# Fitting a nanobody to a mixed polar and nonpolar surface

A site that places aromatic and aliphatic side chains beside charged ones poses a chemical problem: a binder must cover the nonpolar surface without stripping water from polar groups and leaving them unpaired. The site considered here belonged to the HTH-type transcriptional repressor of iron proteins A from Gammaproteobacteria, and the binder was a nanobody.

Target sequence: MPGADRPTADFPVQQTYLPTSQDKFLGPVLQALERCPADNTSLAVWASKVYTTERTLSRRCQQELGMSFSEWRQRLRFLHALSLLEQGKTVQDVALDVGYSSLPRLL

Starting nanobody: QVQLQESGGGLVQPGGSLRLSCAASGFTISSNIMYWVRQAPEKGLEWVSTIFGHDGETYYKDSVKGRFTVSRDNAKNTLYLQMNSLKPEDAAQYYCATPDDDSDDPFYRGQGTQVTVSS

Modelled complex:
Amino acid sequence: MPGADRPTADFPVQQTYLPTSQDKFLGPVLQALERCPADNTSLAVWASKVYTTERTLSRRCQQELGMSFSEWRQRLRFLHALSLLEQGKTVQDVALDVGYSSLPRLL
Amino acid sequence: QVQLQESGGGLVQPGGSLRLSCAASGFTISSNIMYWVRQAPEKGLEWVSTIFGHDGETYYKDSVKGRFTVSRDNAKNTLYLQMNSLKPEDAAQYYCATPDDDSDDPFYRGQGTQVTVSS
């Protein structure tokens, strides 16, 4: 866009630093997390929800994303939080919004 | 167990430089997202920079871009923050931080290291 001063409300979670997949097991999991980054559902429970095993889903994460499920979710949460962090909001406020803790972060 | 230990803080004049270190044990920094955050008196924790795990891409708060550089030595499992052109507003307790792979994504940080900027 010309005029590069515009606030970046169009920071999509699908930028080059977050891989995606259309795998029939993994794809729905990634889409659900993109809509709700705060979802803390474990990989084992996700595997059950998409009718596969945790081992299979974990293998698909490595094959399709090049990283573990945990690292992928960490990246997703950071990318969703990025504009808030650049606005100067505190880490505590942003971390709660993206699902890192339900407890005080200073523990 | 996961441990993070920050060091390298100190007293510096405006315009000066410091290099902070964060020694990590109990996990591999090249497989996890790592943060630098800071806390000044009367303020909450403020995000400073991020480095991604295996590809090492970096992000910086706008006010530190061009002055701060995050890096790591994977062989020593150690994260660094090179801080140049320090300003009074950079004075804070600095922490490195990470979510943990092995649990419900708790957020770990060390005890921090103090950076003081005064004439």

All structures, and every gain or loss in binding, were computed predictions that no experiment checked. Residues were numbered sequentially along each chain, without an antibody numbering scheme.

In the starting model, the nanobody's binding loops CDR1 and CDR2 met the target helix bearing Glu71, Gln74, Arg75 and Phe78. CDR3 reached target Arg77 and Tyr100, and framework residues extended the contact. Each round mutated the best design so far, called the parent sequence, and only a higher-ranking variant replaced it.

## CDR2 and its neighboring loops

In round 1, E57V ranked far higher than the starting design. Both the old glutamate and the new valine in CDR2 lay against target Tyr17. Valine probably suited the aromatic ring because it offered a nonpolar surface without the cost of partly desolvating a charge. E57V entered the parent sequence.

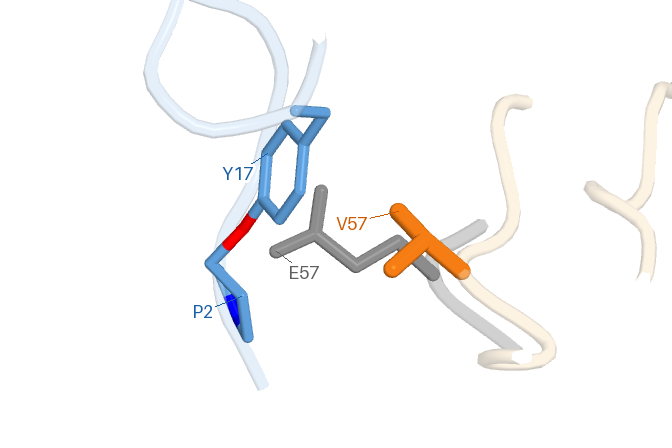
E57V is shown with the old side chain in gray, the new one in orange, and target Pro2 and Tyr17 in blue. Here and below, any dashes link polar atoms that lie close in one sampled model; some don't hold up in repeat predictions, and the text doesn't count them.

Round 2 tested I33A+P106Y, which was expected to be a weaker binder. In CDR1, Ala33 kept a backbone hydrogen bond to target Gln74 but lost isoleucine's packing against Gln74 and Phe78. In CDR3, Tyr106 gained a hydrogen bond and packing with target Arg105, where proline had had no regular partner. The lost packing may have outweighed this gain, although the mutations were not separated.

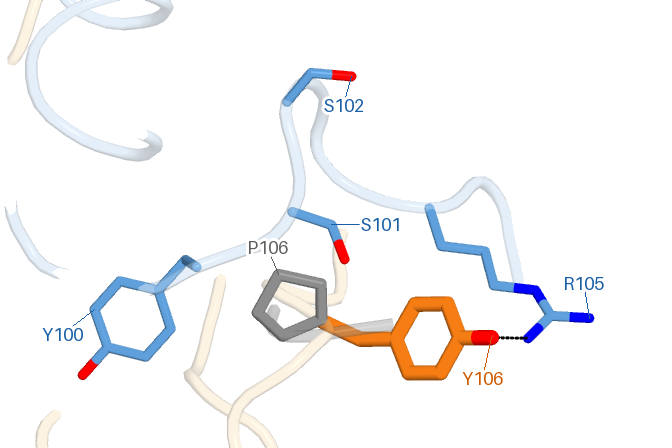
P106Y is shown with target Tyr100, Ser101 and Arg105.

N32S+T50P+H54Y+D105S, in round 3, ranked far lower. In the parent sequence, Asn32 had hydrogen-bonded to target Gln74, Thr50 had touched Phe78, and His54 had bonded to Glu71 and Arg75, while Asp105 had made no lasting contact. The variant could not be placed reliably on the target. Proline may have disturbed the strand leading into CDR2, but no single mutation could be blamed.

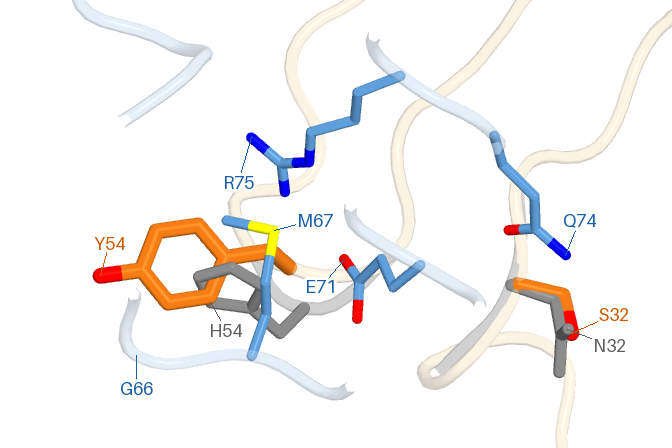
H54Y and N32S are overlaid on the parent's pose, near target Glu71, Gln74 and Arg75.

## CDR3 and the region around target Tyr100

Round 4 introduced D104P, and the ranking was essentially unchanged. The aspartate had lacked a consistent partner, whereas proline rested against target Asn40, Arg77 and Tyr100. These added contacts brought no clear predicted benefit, and the parent sequence kept Asp104.

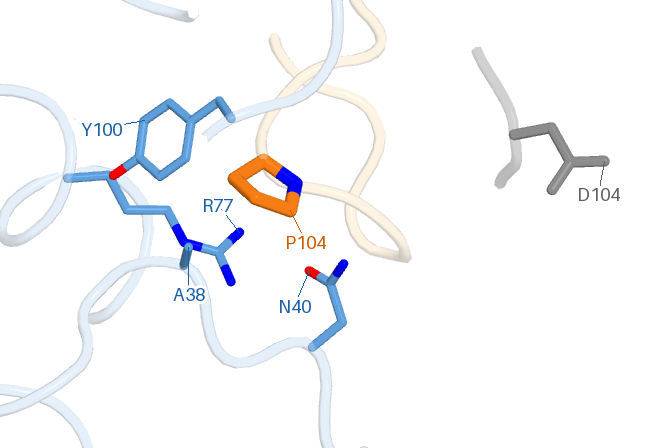
D104P is shown near target Asn40, Arg77 and Tyr100, with the old binder overlaid on the new pose.

A weaker binder was expected from F107T in round 5. The phenylalanine had packed against target Tyr100 and Leu103, while threonine touched Leu106 instead. A small polar side chain probably could not replace the ring in this nonpolar patch, even with new contacts between framework Asp62 and target Glu86.

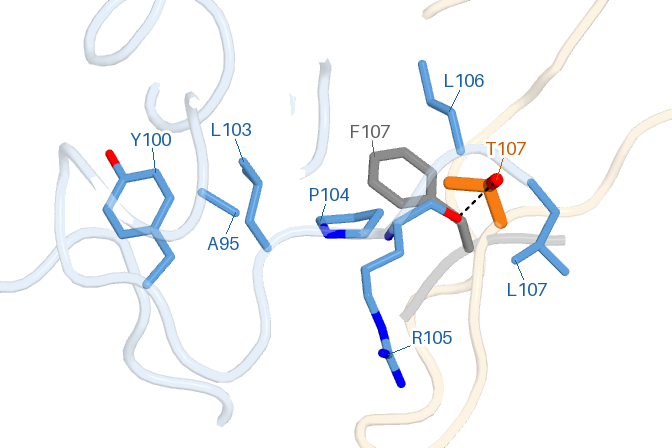
F107T is shown among target Tyr100, Leu103 and Leu106.

## The helix face around target Phe78

In round 6, F52E ranked far lower. Phe52 of CDR2 had lain against target Tyr17, Arg75, Phe78 and Leu79. Glutamate kept only Arg75, with which it formed a salt bridge. Pairing the charges apparently repaid little of the cost of removing a ring from largely hydrophobic surroundings.

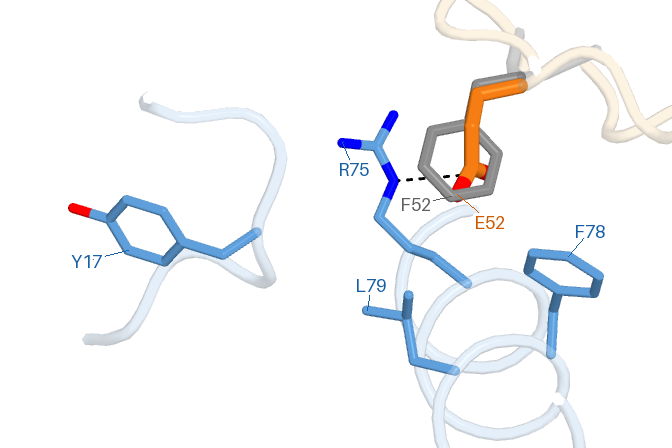
F52E is shown with target Tyr17, Arg75, Phe78 and Leu79.

Round 7 combined Y35L+F52L+V57E+Y59R, giving a design expected to be a much weaker binder. Binder Tyr35, Phe52 and Tyr59 had all touched target Phe78, and Val57 had covered Tyr17. No dependable binding arrangement emerged for the variant. Removing three rings while undoing round 1 plausibly dismantled the nonpolar face.

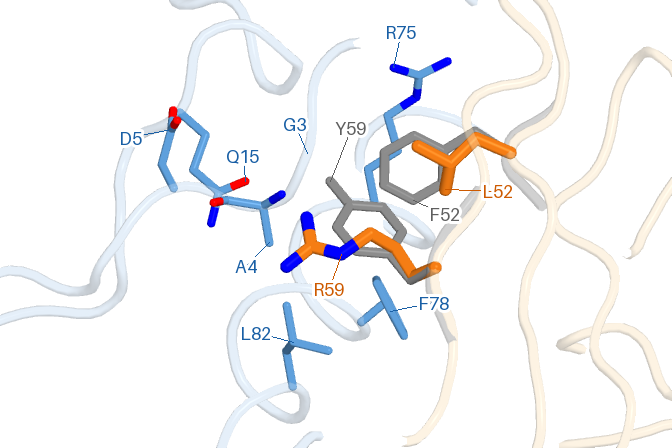
Y59R and F52L are overlaid on the parent's pose, near target Arg75, Phe78 and Leu82.

Y35V+D101Q ranked lower in round 8. Valine did not maintain the contact that binder Tyr35 had made with target Phe78. In CDR3, Asp101 had formed a salt bridge with target Arg77, whereas neutral glutamine only grazed Ser70 and Gln74. Either loss could have accounted for the decline.

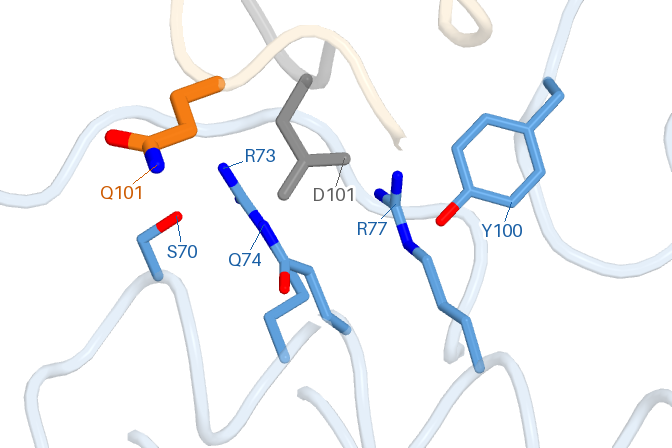
D101Q is shown with target Ser70, Gln74 and Arg77.

With F52N+D101E+D105Y+F107V in round 9, the design ranked far lower. The nanobody adopted a different pose, in which Asn52, Tyr105 and Val107 had no stable partners and Glu101 touched target Thr53 instead of pairing with Arg77. Loss of both phenylalanines was a likely contributor, since replacing either alone had already lowered the ranking.

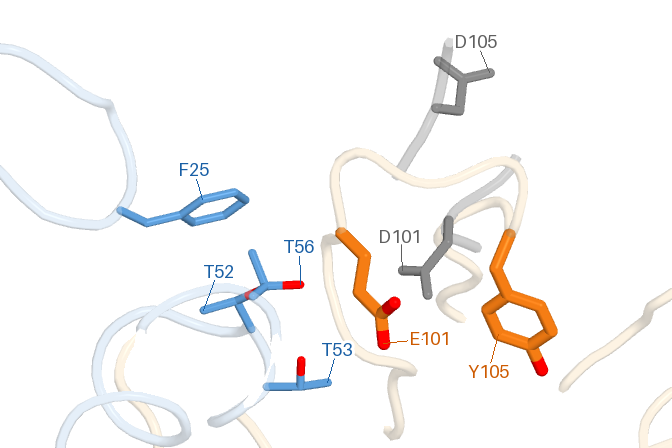
D105Y and D101E are shown near target Phe25, Thr52 and Thr53, with the old binder overlaid on the new pose.

## The polar edge at target Glu71 and Arg75

Round 10 paired I33A+H54S, and a much weaker binder was expected. Ala33 again lost packing against target Gln74 and Phe78. Ser54 preserved histidine's hydrogen bonds to target Glu71 and Arg75, but not its packing against Met67 and Glu71. The nanobody also shifted, and its Phe52 and Val57 left target Tyr17. I33A, shared with round 2, was a reasonable suspect but was never tested alone.

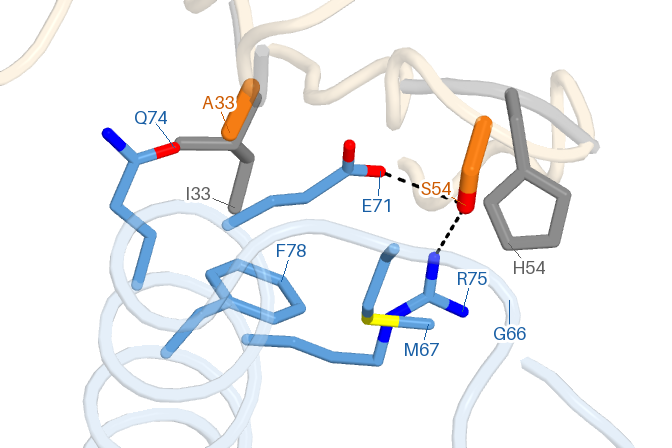
H54S and I33A are shown with target Met67, Glu71, Gln74 and Phe78.

In round 11, G53H ranked lower. Glycine in CDR2 had only brushed target Glu71 and Arg75. Histidine packed against Glu71, but binder Asn32 and Ile33 lost their hydrogen bonds to target Gln74, and binder His54 lost its backbone bond to Glu71. The added bulk probably displaced these neighbors.

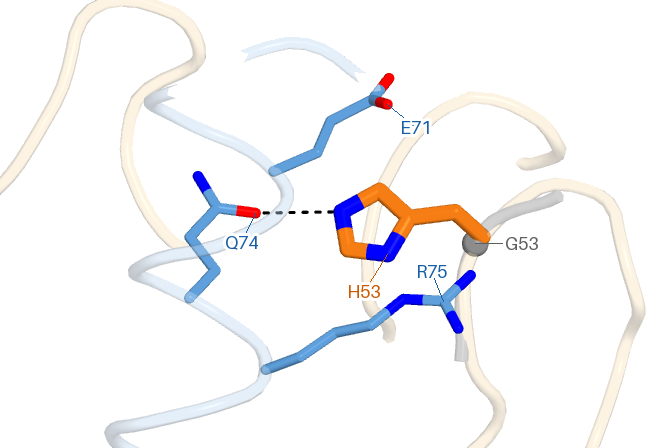
G53H is shown beside target Glu71, Gln74 and Arg75.

Round 12 brought H54S+V57I+D105A+P106E, which was expected to be a stronger binder. Ser54 retained the hydrogen bonds to target Glu71 and Arg75, and Ile57 stayed on Tyr17. Two previously unengaged CDR3 positions found partners: Ala105 packed against target Tyr100 and bonded backbone to backbone with Ser101, while Glu106 formed a salt bridge with target Arg105. A closer fit to this target loop may have explained the gain, although the credit belonged to the set. All four mutations passed into the parent sequence.

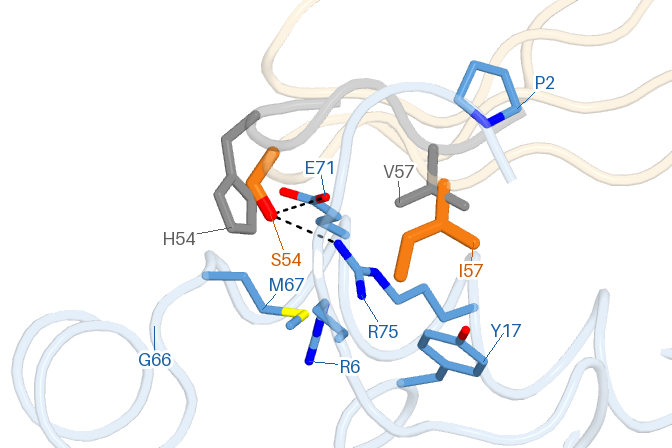
H54S and V57I are shown with target Tyr17, Met67, Glu71 and Arg75.

S54H+Y59F, in round 13, ranked about level with the new parent sequence and was not retained. His54 regained contact with target Met67. At CDR2 position 59, phenylalanine kept tyrosine's contact with target Phe78 but exchanged Leu82 for Tyr17, suggesting that the hydroxyl group was dispensable.

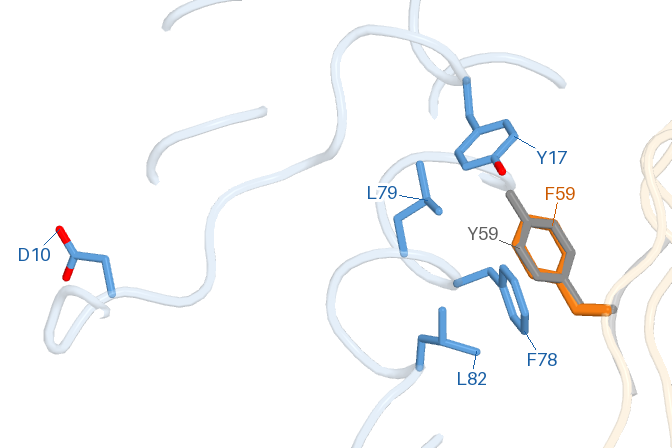
Y59F is shown with target Tyr17, Phe78 and Leu82.

Round 14 tested S54H alone, with no appreciable change in expected binding. Both residues hydrogen-bonded to target Glu71 and Arg75, so histidine's extra packing against Met67 appeared to add little. Ser54 stayed. The result also strengthened the suspicion of I33A in round 10, though the backgrounds differed.

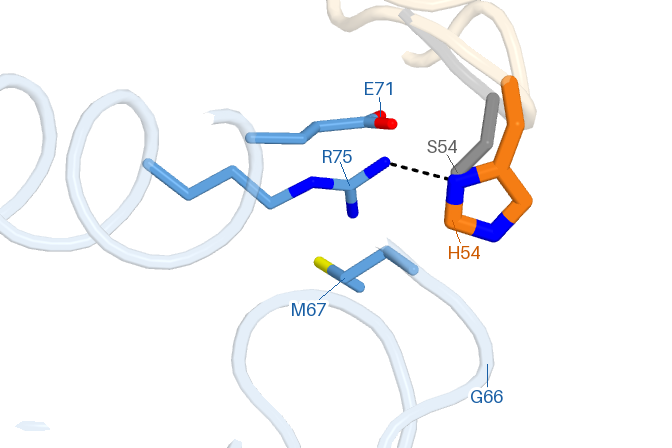
S54H is shown with target Met67, Glu71 and Arg75.

In round 15, F52I+D55L+Y59W+Y108F ranked far lower. Ile52 held target Arg75 and Phe78 but lost Leu79, and Leu55 gave up aspartate's salt bridge to Arg75. Trp59 added contact with target Tyr17, while Phe108 kept target Leu107 but lost Arg105. The pose shifted, separating binder Ile33 from target Phe78. The missing ring at position 52 and charge at position 55 were plausible causes, but neither was isolated here.

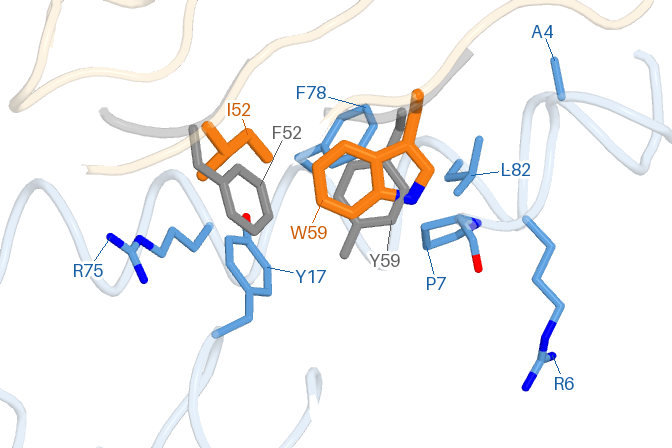
Y59W and F52I are shown with target Tyr17, Arg75, Phe78 and Leu82.

## CDR3 between target Arg77 and Ser101

Round 16 tested D101T+D104P, which ranked higher. Thr101 gave up aspartate's hydrogen bond to target Ser70 and only skimmed the surface. Pro104 exchanged a backbone hydrogen bond to target Ser101 for one to Arg77 and packed against Asn40 and Arg73, while binder Ala105 gained a bond to Ser101. Some framework contacts were lost. Proline may have stiffened the loop in a useful shape, but it had been neutral in round 4, so the gain probably involved D101T or the mutations from round 12. Both new mutations joined the parent sequence.

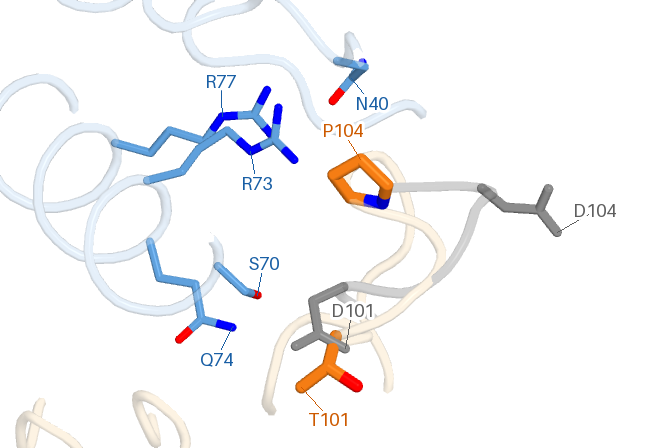
D104P and D101T are shown near target Asn40, Ser70, Arg73 and Arg77, with the old binder overlaid on the new pose.

P104E+A105P, in round 17, was expected to be a weaker binder. Glu104 lost proline's contacts with target Asn40, Arg73 and Arg77. Pro105 preserved alanine's backbone bonds to target Ser101 and added packing against Tyr100. Moving the proline one place along apparently did not compensate for the loss at position 104, although either mutation could have contributed.

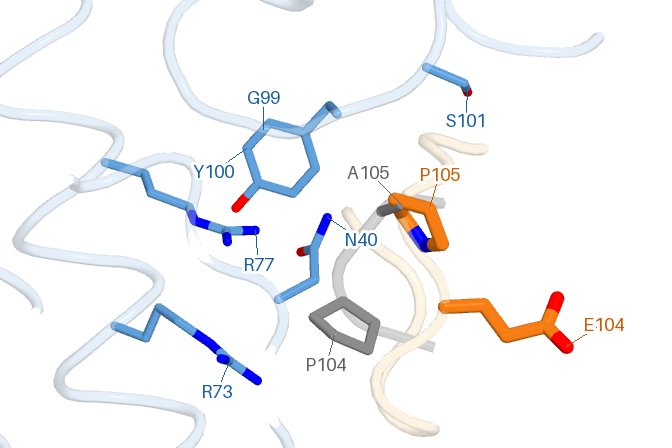
A105P and P104E are shown with target Asn40, Arg77, Tyr100 and Ser101.

## The interface as a whole

The best design was that of round 16, which ranked far higher than the start and differed from it by H54S+E57I+D101T+D104P+D105A+P106E.

Final nanobody: QVQLQESGGGLVQPGGSLRLSCAASGFTISSNIMYWVRQAPEKGLEWVSTIFGSDGITYYKDSVKGRFTVSRDNAKNTLYLQMNSLKPEDAAQYYCATPDTDSPAEFYRGQGTQVTVSS

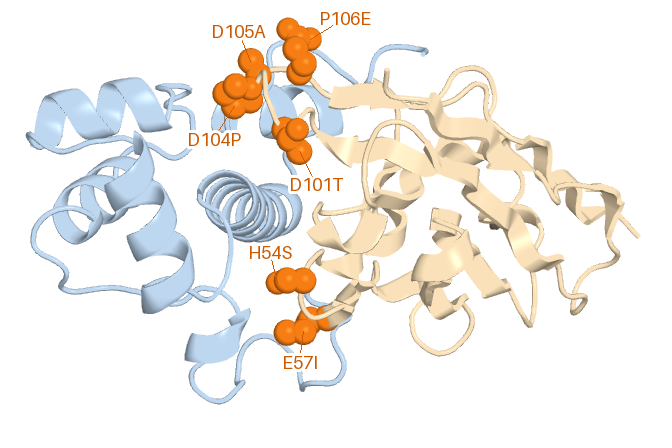
The final complex is shown with the target in pale blue, the binder in pale orange, and side chains that differ from the start as orange spheres.

The predictions favored a broad nonpolar cover for target Phe78, supplied by binder Ile33, Tyr35, Trp47, Phe52 and an aromatic residue at position 59. Single mutations gave the clearest support for phenylalanine at binder positions 52 and 107, and for an aliphatic residue at position 57 against target Tyr17.

At the edges, the favored designs offered serine or histidine at position 54 to target Glu71 and Arg75, and paired Asp55 with Arg75. In CDR3 they combined Thr101, Pro104, Ala105 and an acidic residue at position 106 facing target Arg105, choices supported only in combination.

The predictions disfavored bulk at binder Gly53, acidic residues at positions 52 and 57, and combinations that shrank the side chains around target Phe78. A new salt bridge or hydrogen bond did not rescue any variant that gave up this central packing.